# Side-chain replacements in a minibinder against a sulfur relay protein

The target is a TusE/DsrC/DsvC family sulfur relay protein from Gammaproteobacteria.

Target sequence: MMNENAEDRALVRQVLGLGGNLDQLDPWDEEVARRKAAEEGLELTEDHWTVLHFLRAQYDAHGDELKATKLIRELSERFKDKGGKKYLYELFPKGPISQGSRIAGIPAPEGADDPHFGSVH

Starting binder: SLLSGRPLNKRERRAQREGAYRAYGWYMQGRSNPEILRLLRRAGNSRESARLQLKAARIMARWAAQ

This is the structural model for those sequences.
Amino acid sequence: MMNENAEDRALVRQVLGLGGNLDQLDPWDEEVARRKAAEEGLELTEDHWTVLHFLRAQYDAHGDELKATKLIRELSERFKDKGGKKYLYELFPKGPISQGSRIAGIPAPEGADDPHFGSVH
Amino acid sequence: SLLSGRPLNKRERRAQREGAYRAYGWYMQGRSNPEILRLLRRAGNSRESARLQLKAARIMARWAAQ
Repeated sequence: MMNENAEDRALVRQVLGLGGNLDQLDPWDEEVARRKAAEEGLELTEDHWTVLHFLRAQYDAHGDELKATKLIRELSERFKDKGGKKYLYELFPKGPISQGSRIAGIPAPEGADDPHFGSVH
Repeated sequence: SLLSGRPLNKRERRAQREGAYRAYGWYMQGRSNPEILRLLRRAGNSRESARLQLKAARIMARWAAQ
């Protein structure tokens, strides 16, 4: 193989939108997440972590191709036994996708505008 | 992000990925680099995006040859 290098791999991954999108973001760990949540008045429970890790995994795999409507639908099904979408808004009062993305340190998915406008129906 | 920390939007990312795969197909068919760039530009890609798409296509072709 003639000199495959990290720059070539990074360029192709970026152009194709392949996984590893989290590598382009600022570092994130439990301490960062708890600080961001506290700034918005939230204490993170096990169910909050489930949502945050889901959002980060989806962004890592798909980048900016995610839509808030798809994510809220999938999360609502995952929490169906606890009330689905209603429960998600109890966990994240400012919006499970919008507020969740801020705390997860990822860019807001398409359609995750101010929850008062109902962008994430 | 390539522009002041802003990630590419959905349309830009889709166009970039589609352009790279189209360029790869044309490259493997033996079309010249200038012809591929013209086709990508006609599809609506900027000059810079078309160059990136072709560069990615050529790298993928090099990997496929090994």

All structures and binding outcomes here are predictions, with no experimental measurements behind them.

## The faces of helices 1 and 3

Round 1 applies L52->E/R62->Q to the starting binder, the initial template, and computed binding goes down. In the template's helix 3, L52 grazes target L11 and V15, and R62 forms a salt bridge with target D8. The variant cannot be placed reliably. A charge beside hydrophobic residues or the missing bridge could be responsible, but the two are not separated.

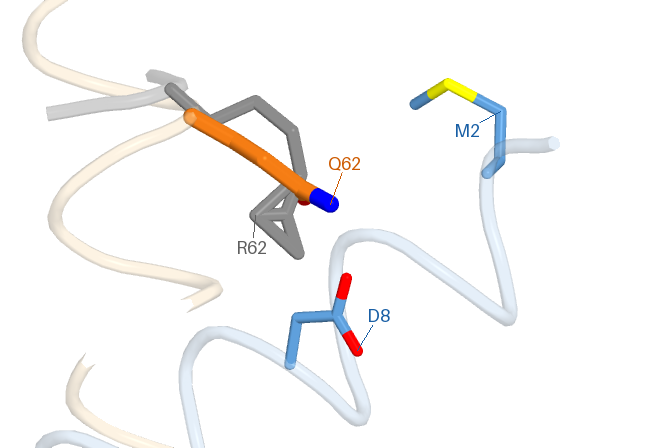
R62->Q near target M2 and D8, with the old side chain gray, the new one orange and target residues blue. Throughout, dashed lines are the polar contacts of just the one model drawn; some don't hold up in repeat predictions, and the text doesn't count them.

Round 2, Y21->F in helix 1, leaves computed binding about level, and the template stays. Either ring rests against target L16, so the hydroxyl appears dispensable. The binder shifts, and its K10 and R17 lose salt bridges to target E110 and E65 at no evident net cost.

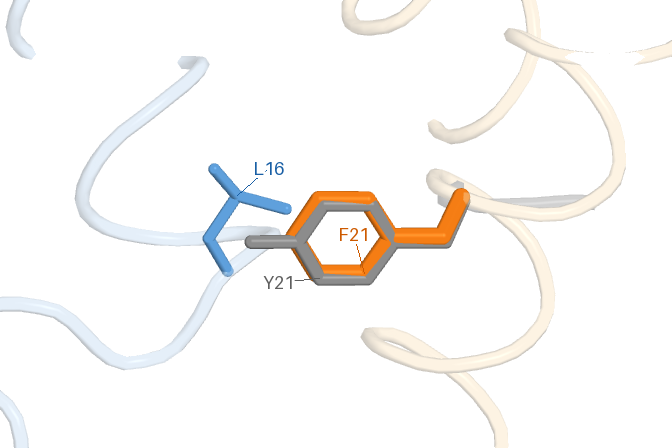
Y21->F beside target L16, with the old binder overlaid on the new pose.

In round 3, R62->K/W63->L is expected to hurt. Binder W63 lies across target D8, R9 and V12, and the variant has no dependable binding position. Lysine keeps the charge at 62, whereas leucine covers less surface than tryptophan, making the lost ring a plausible but unproven cause.

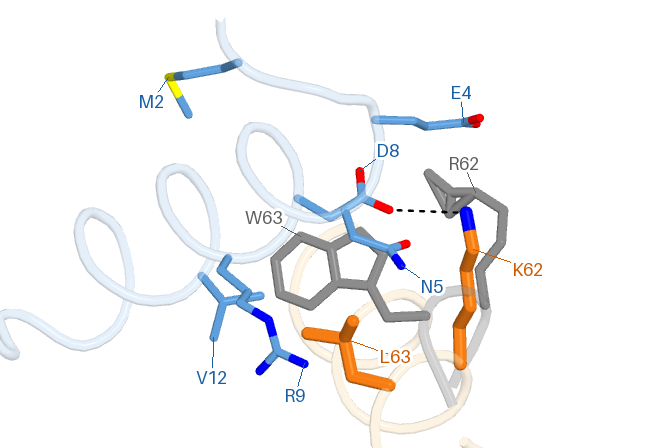
R62->K/W63->L with target M2, E4, N5, D8, R9 and V12.

Round 4 tries R13->N in helix 1, which is computed to be roughly neutral and is not kept. The shorter side chain meets target L18 instead of D64. As the binder moves, its R17 loses the bridge to target E65 and its M60 leaves target L16; the new contact may offset these losses.

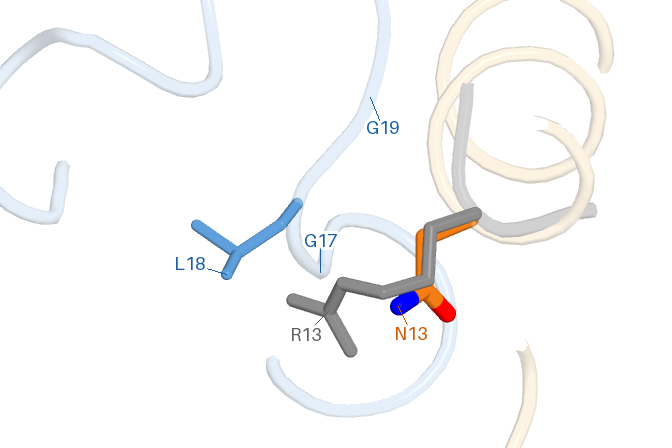
R13->N near target G17, L18 and G19, with the old binder overlaid on the new pose.

With K10->N/Q16->R in round 5, computed binding goes up sharply. Binder K10 had a salt bridge to target E110. N10 instead hydrogen-bonds to target D64, E65 and the backbone of H62, an arrangement suited to a short amide that both donates and accepts hydrogen bonds. Binder R16 lies against target V15, as Q16 did. The binder repositions, losing its R17 salt bridge but bringing its loop residues P7 and L8 to target Q24, and N9 to target D64. Neither replacement can be credited alone, and both enter the template.

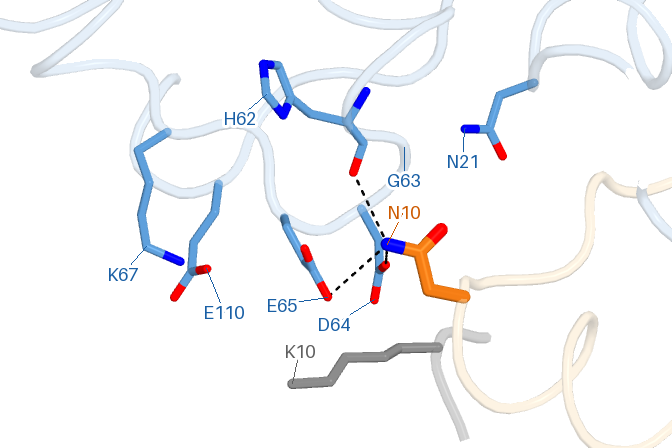
K10->N among target N21, H62, G63, D64, E65, K67 and E110.

Round 6, A56->V in helix 3, is computed to be unfavorable. Alanine touches target V15, while valine also reaches L11, V12 and L16. However, the binder shifts, and its P7 and L8 lose their hold around target Q24. The branched side chain probably fits this hydrophobic patch only by displacing the loop.

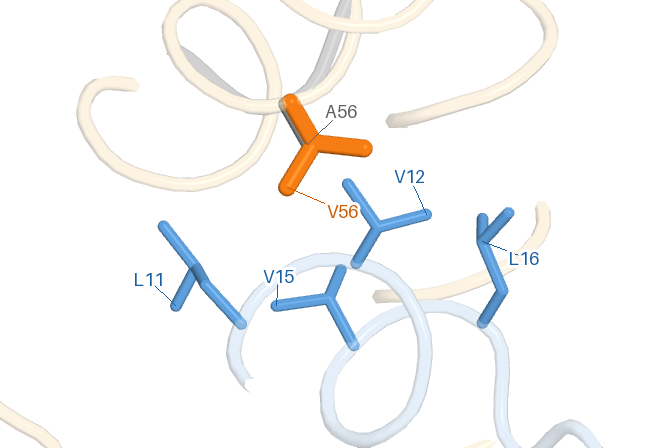
A56->V against target L11, V12, V15 and L16, with the old binder overlaid on the new pose.

Round 7 introduces R62->Y, which is expected to help and joins the template. The salt bridge to target D8 disappears, and tyrosine finds no lasting partner. Elsewhere, binder S1 gains hydrogen bonds to target Q14 and the backbone of Q24. The bridge appears unnecessary, but the local contacts do not explain the gain.

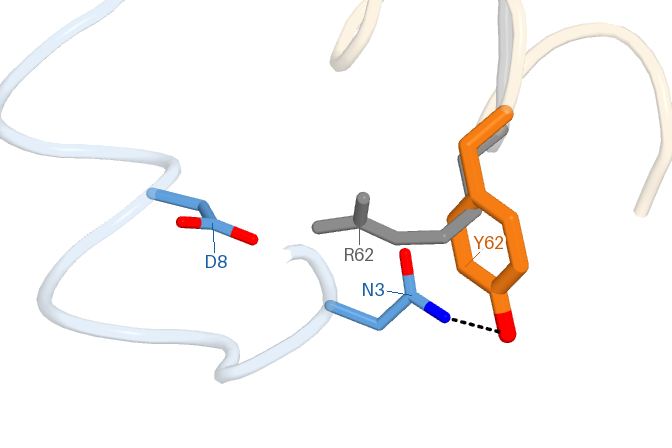
R62->Y near target N3 and D8.

## Around target V15 and L16

In round 8, L52->G sends computed binding down steeply. Leucine only brushes target L11 and V15, and glycine keeps a faint contact with V15. So small a difference suggests an indirect cause, such as glycine loosening helix 3. Binder R13 also parts from target N21, and binder S1 from the backbone of target Q24.

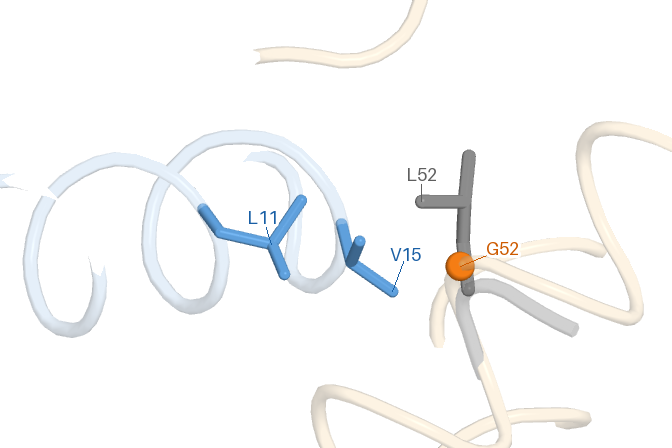
L52->G beside target L11 and V15.

Round 9, R17->K/A20->R in helix 1, is computed to be strongly unfavorable. Binder R17 rests on target L16 and hydrogen-bonds to its backbone, while binder A20 skims target V15 and L16. No reliable complex emerges for the variant. Lysine may miss the backbone bond, or a bulky charge at 20 may crowd the hydrophobic surface.

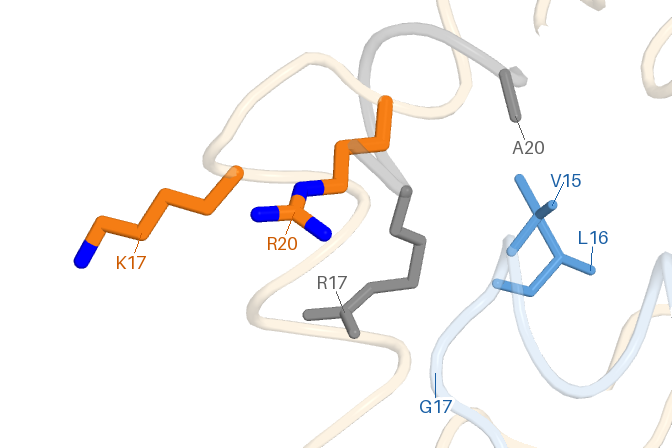
R17->K/A20->R near target V15, L16 and G17, with the variant overlaid on the earlier pose.

## The N-terminal loop and adjoining helix

Round 10 makes S1->Y, and computed binding falls. Serine hydrogen-bonds to target Q14 and the backbones of Q24 and L25, whereas tyrosine holds no persistent contact. The ring is probably too large for the place the small polar residue occupies.

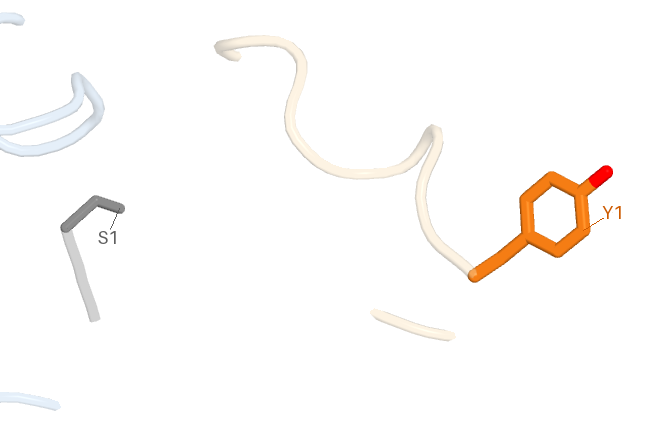
S1->Y, with the old binder overlaid on the new pose and no target residue near enough to draw.

In round 11, L8->M is expected to hurt greatly. Binder L8 hydrogen-bonds through its backbone to target Q24, but methionine merely grazes target N21. Binder S1 also lets go of target Q14 and Q24. Since the lost bond at 8 comes from the main chain, leucine may serve to shape the loop.

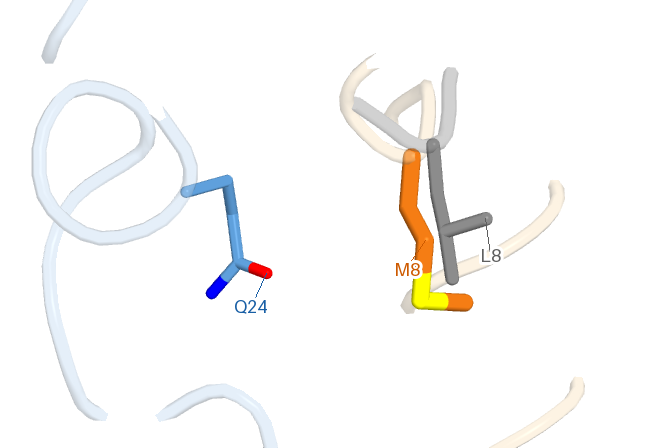
L8->M near target Q24.

P7->D, in round 12, is computed to be highly unfavorable. Proline nestles against target Q24 and L25, while aspartate makes no stable contact. The binder shifts, and its S1 again loses target Q14 and Q24. A rigid, nonpolar ring probably both braces the loop and suits the target leucine better than a charge does.

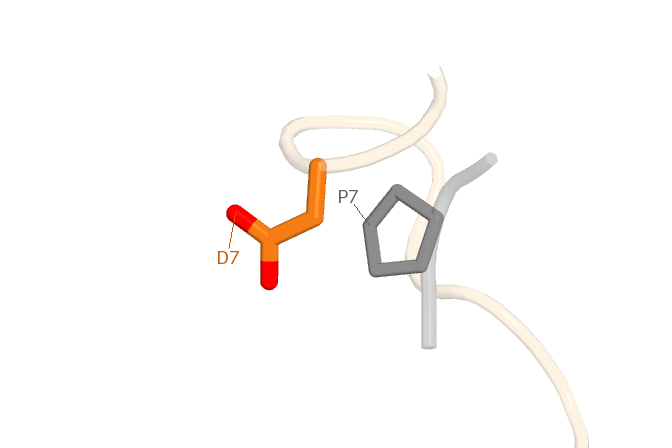
P7->D, with the old binder overlaid on the new pose and no target residue within drawing range.

Round 13 combines L2->W/R17->P, and computed binding drops sharply. Binder L2 touches target A10 and bonds through its backbone to target Q14; in the shifted complex, tryptophan sits instead against target T50, F54 and R78. Proline at 17 still touches target L16 but loses the hydrogen bond, and it may distort helix 1. Either replacement could account for the drop.

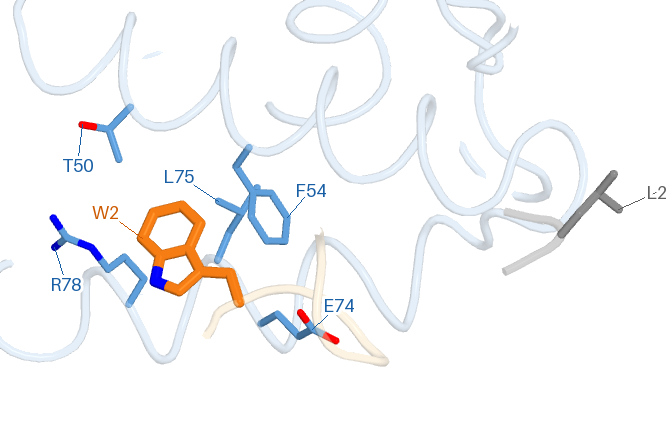
L2->W with target T50, F54, E74, L75 and R78, the old binder overlaid on the new pose.

Round 14 tests R17->K alone, which is expected to hurt severely. Lysine keeps the charge and the contact with target L16 but not the bond to its backbone, and binder S1 loses target Q14 and Q24. Arginine's longer reach and guanidinium group therefore seem to matter. This replacement could suffice to explain round 9, leaving the effect of A20->R unknown.

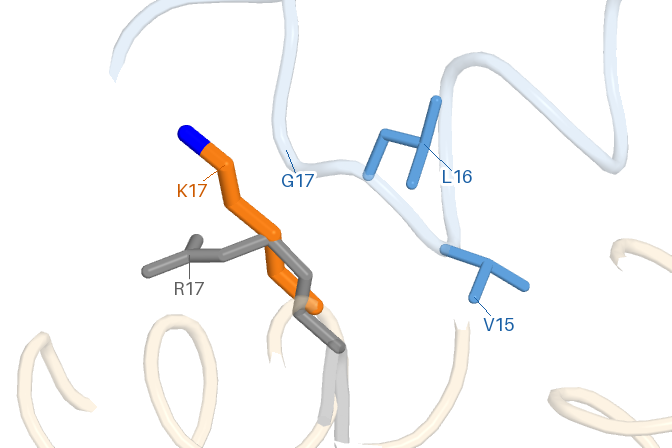
R17->K beside target V15, L16 and G17.

In round 15, L3->R leaves computed binding essentially unchanged and is not adopted. A contact with target Q14 gives way to a salt bridge with target D26. Binder S1 loses target Q14 and Q24 here too, so either the bridge compensates or that loss alone does not explain the earlier large drops.

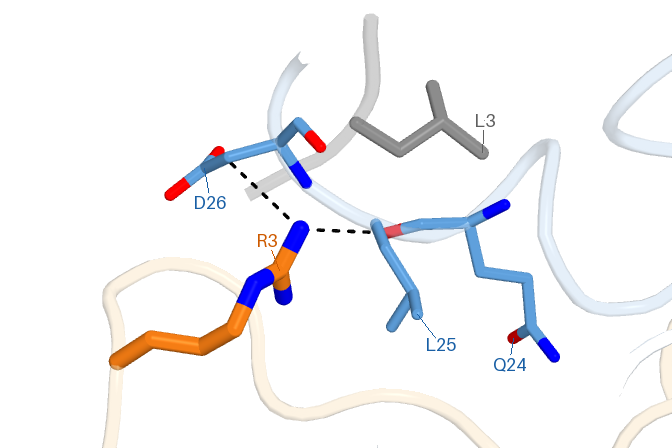
L3->R near target Q24, L25 and D26, with the old binder overlaid on the new pose.

Round 16, N9->T, is computed to be favorable and passes into the template. Both residues lie against target D64, while binder S1 loses target Q24 and binder L2 loses its bond to target Q14. The contacts do not explain the gain. Threonine often caps the start of a helix and may steady helix 1, although asparagine can also do this.

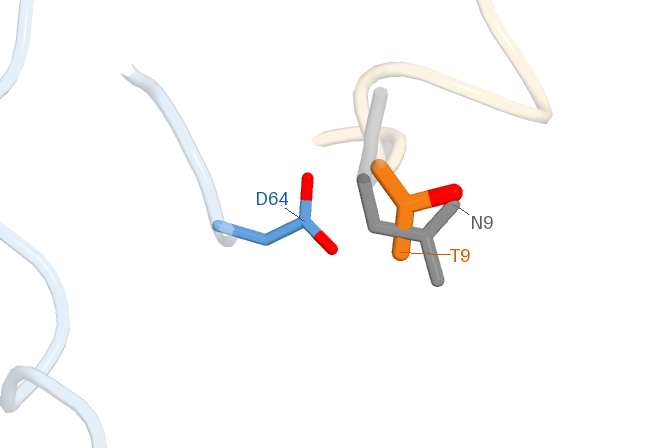
N9->T beside target D64.

With R13->Q/W63->D in round 17, computed binding goes far down. Binder R13 hydrogen-bonds to target N21 and the backbone of G19 and leans on Q24, while binder W63 covers target D8, R9 and V12. The variant cannot be positioned with confidence. Glutamine may be too short, and aspartate puts a negative charge near target D8 in place of a broad ring, but their shares are unresolved.

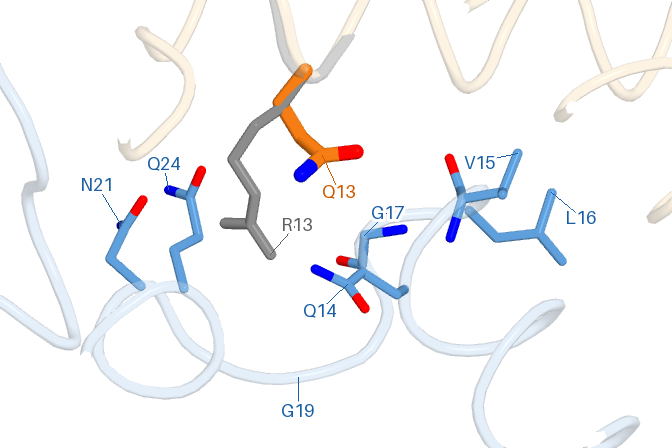
R13->Q near target Q14, V15, L16, G17, G19, N21 and Q24, with the variant overlaid on the earlier pose.

## The whole interface

The best design is the round 16 template, carrying N9->T/K10->N/Q16->R/R62->Y. Its interface is confidently modelled, and its predicted binding is far better than that of the starting binder.

Final binder: SLLSGRPLTNRERRARREGAYRAYGWYMQGRSNPEILRLLRRAGNSRESARLQLKAARIMAYWAAQ

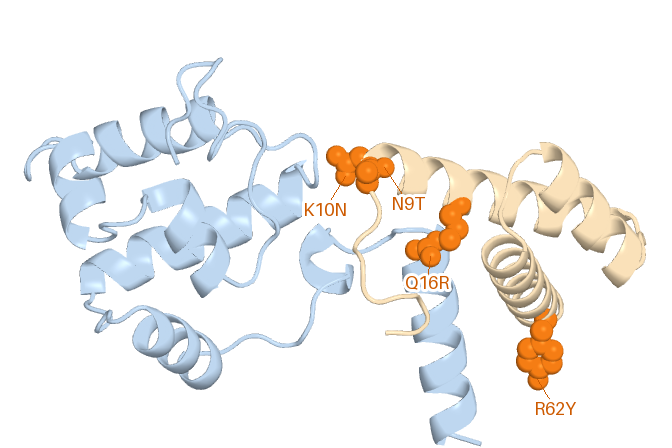
The final complex, with the target pale blue, the binder pale orange and side chains that differ from the start as orange spheres.

The predictions favor largely nonpolar cover for target L11, V12, V15 and L16. Binder K55, A56, I59, M60 and W63 supply it, along with tyrosine or phenylalanine at 21. Position 56 does better small, and 52 does better as leucine than as glycine despite its slight contact.

Beside this patch, they favor hydrogen bonds to the target's backbone: binder R17 to target L16, R13 to G19, R16 to Q14 and N10 to H62. The evidence is clearest for arginine at 17, since N10 and R16 are tested only together. Salt bridges appear less important, and tyrosine is preferred to the bridging arginine at binder position 62.

In the binder's loop, the predictions favor P7 and L8 against target Q24, threonine at 9 beside target D64, and serine over tyrosine at 1. They disfavor aspartate at 7, glycine at 52, and even the conservative-looking choices of methionine at 8, lysine at 17 and valine at 56.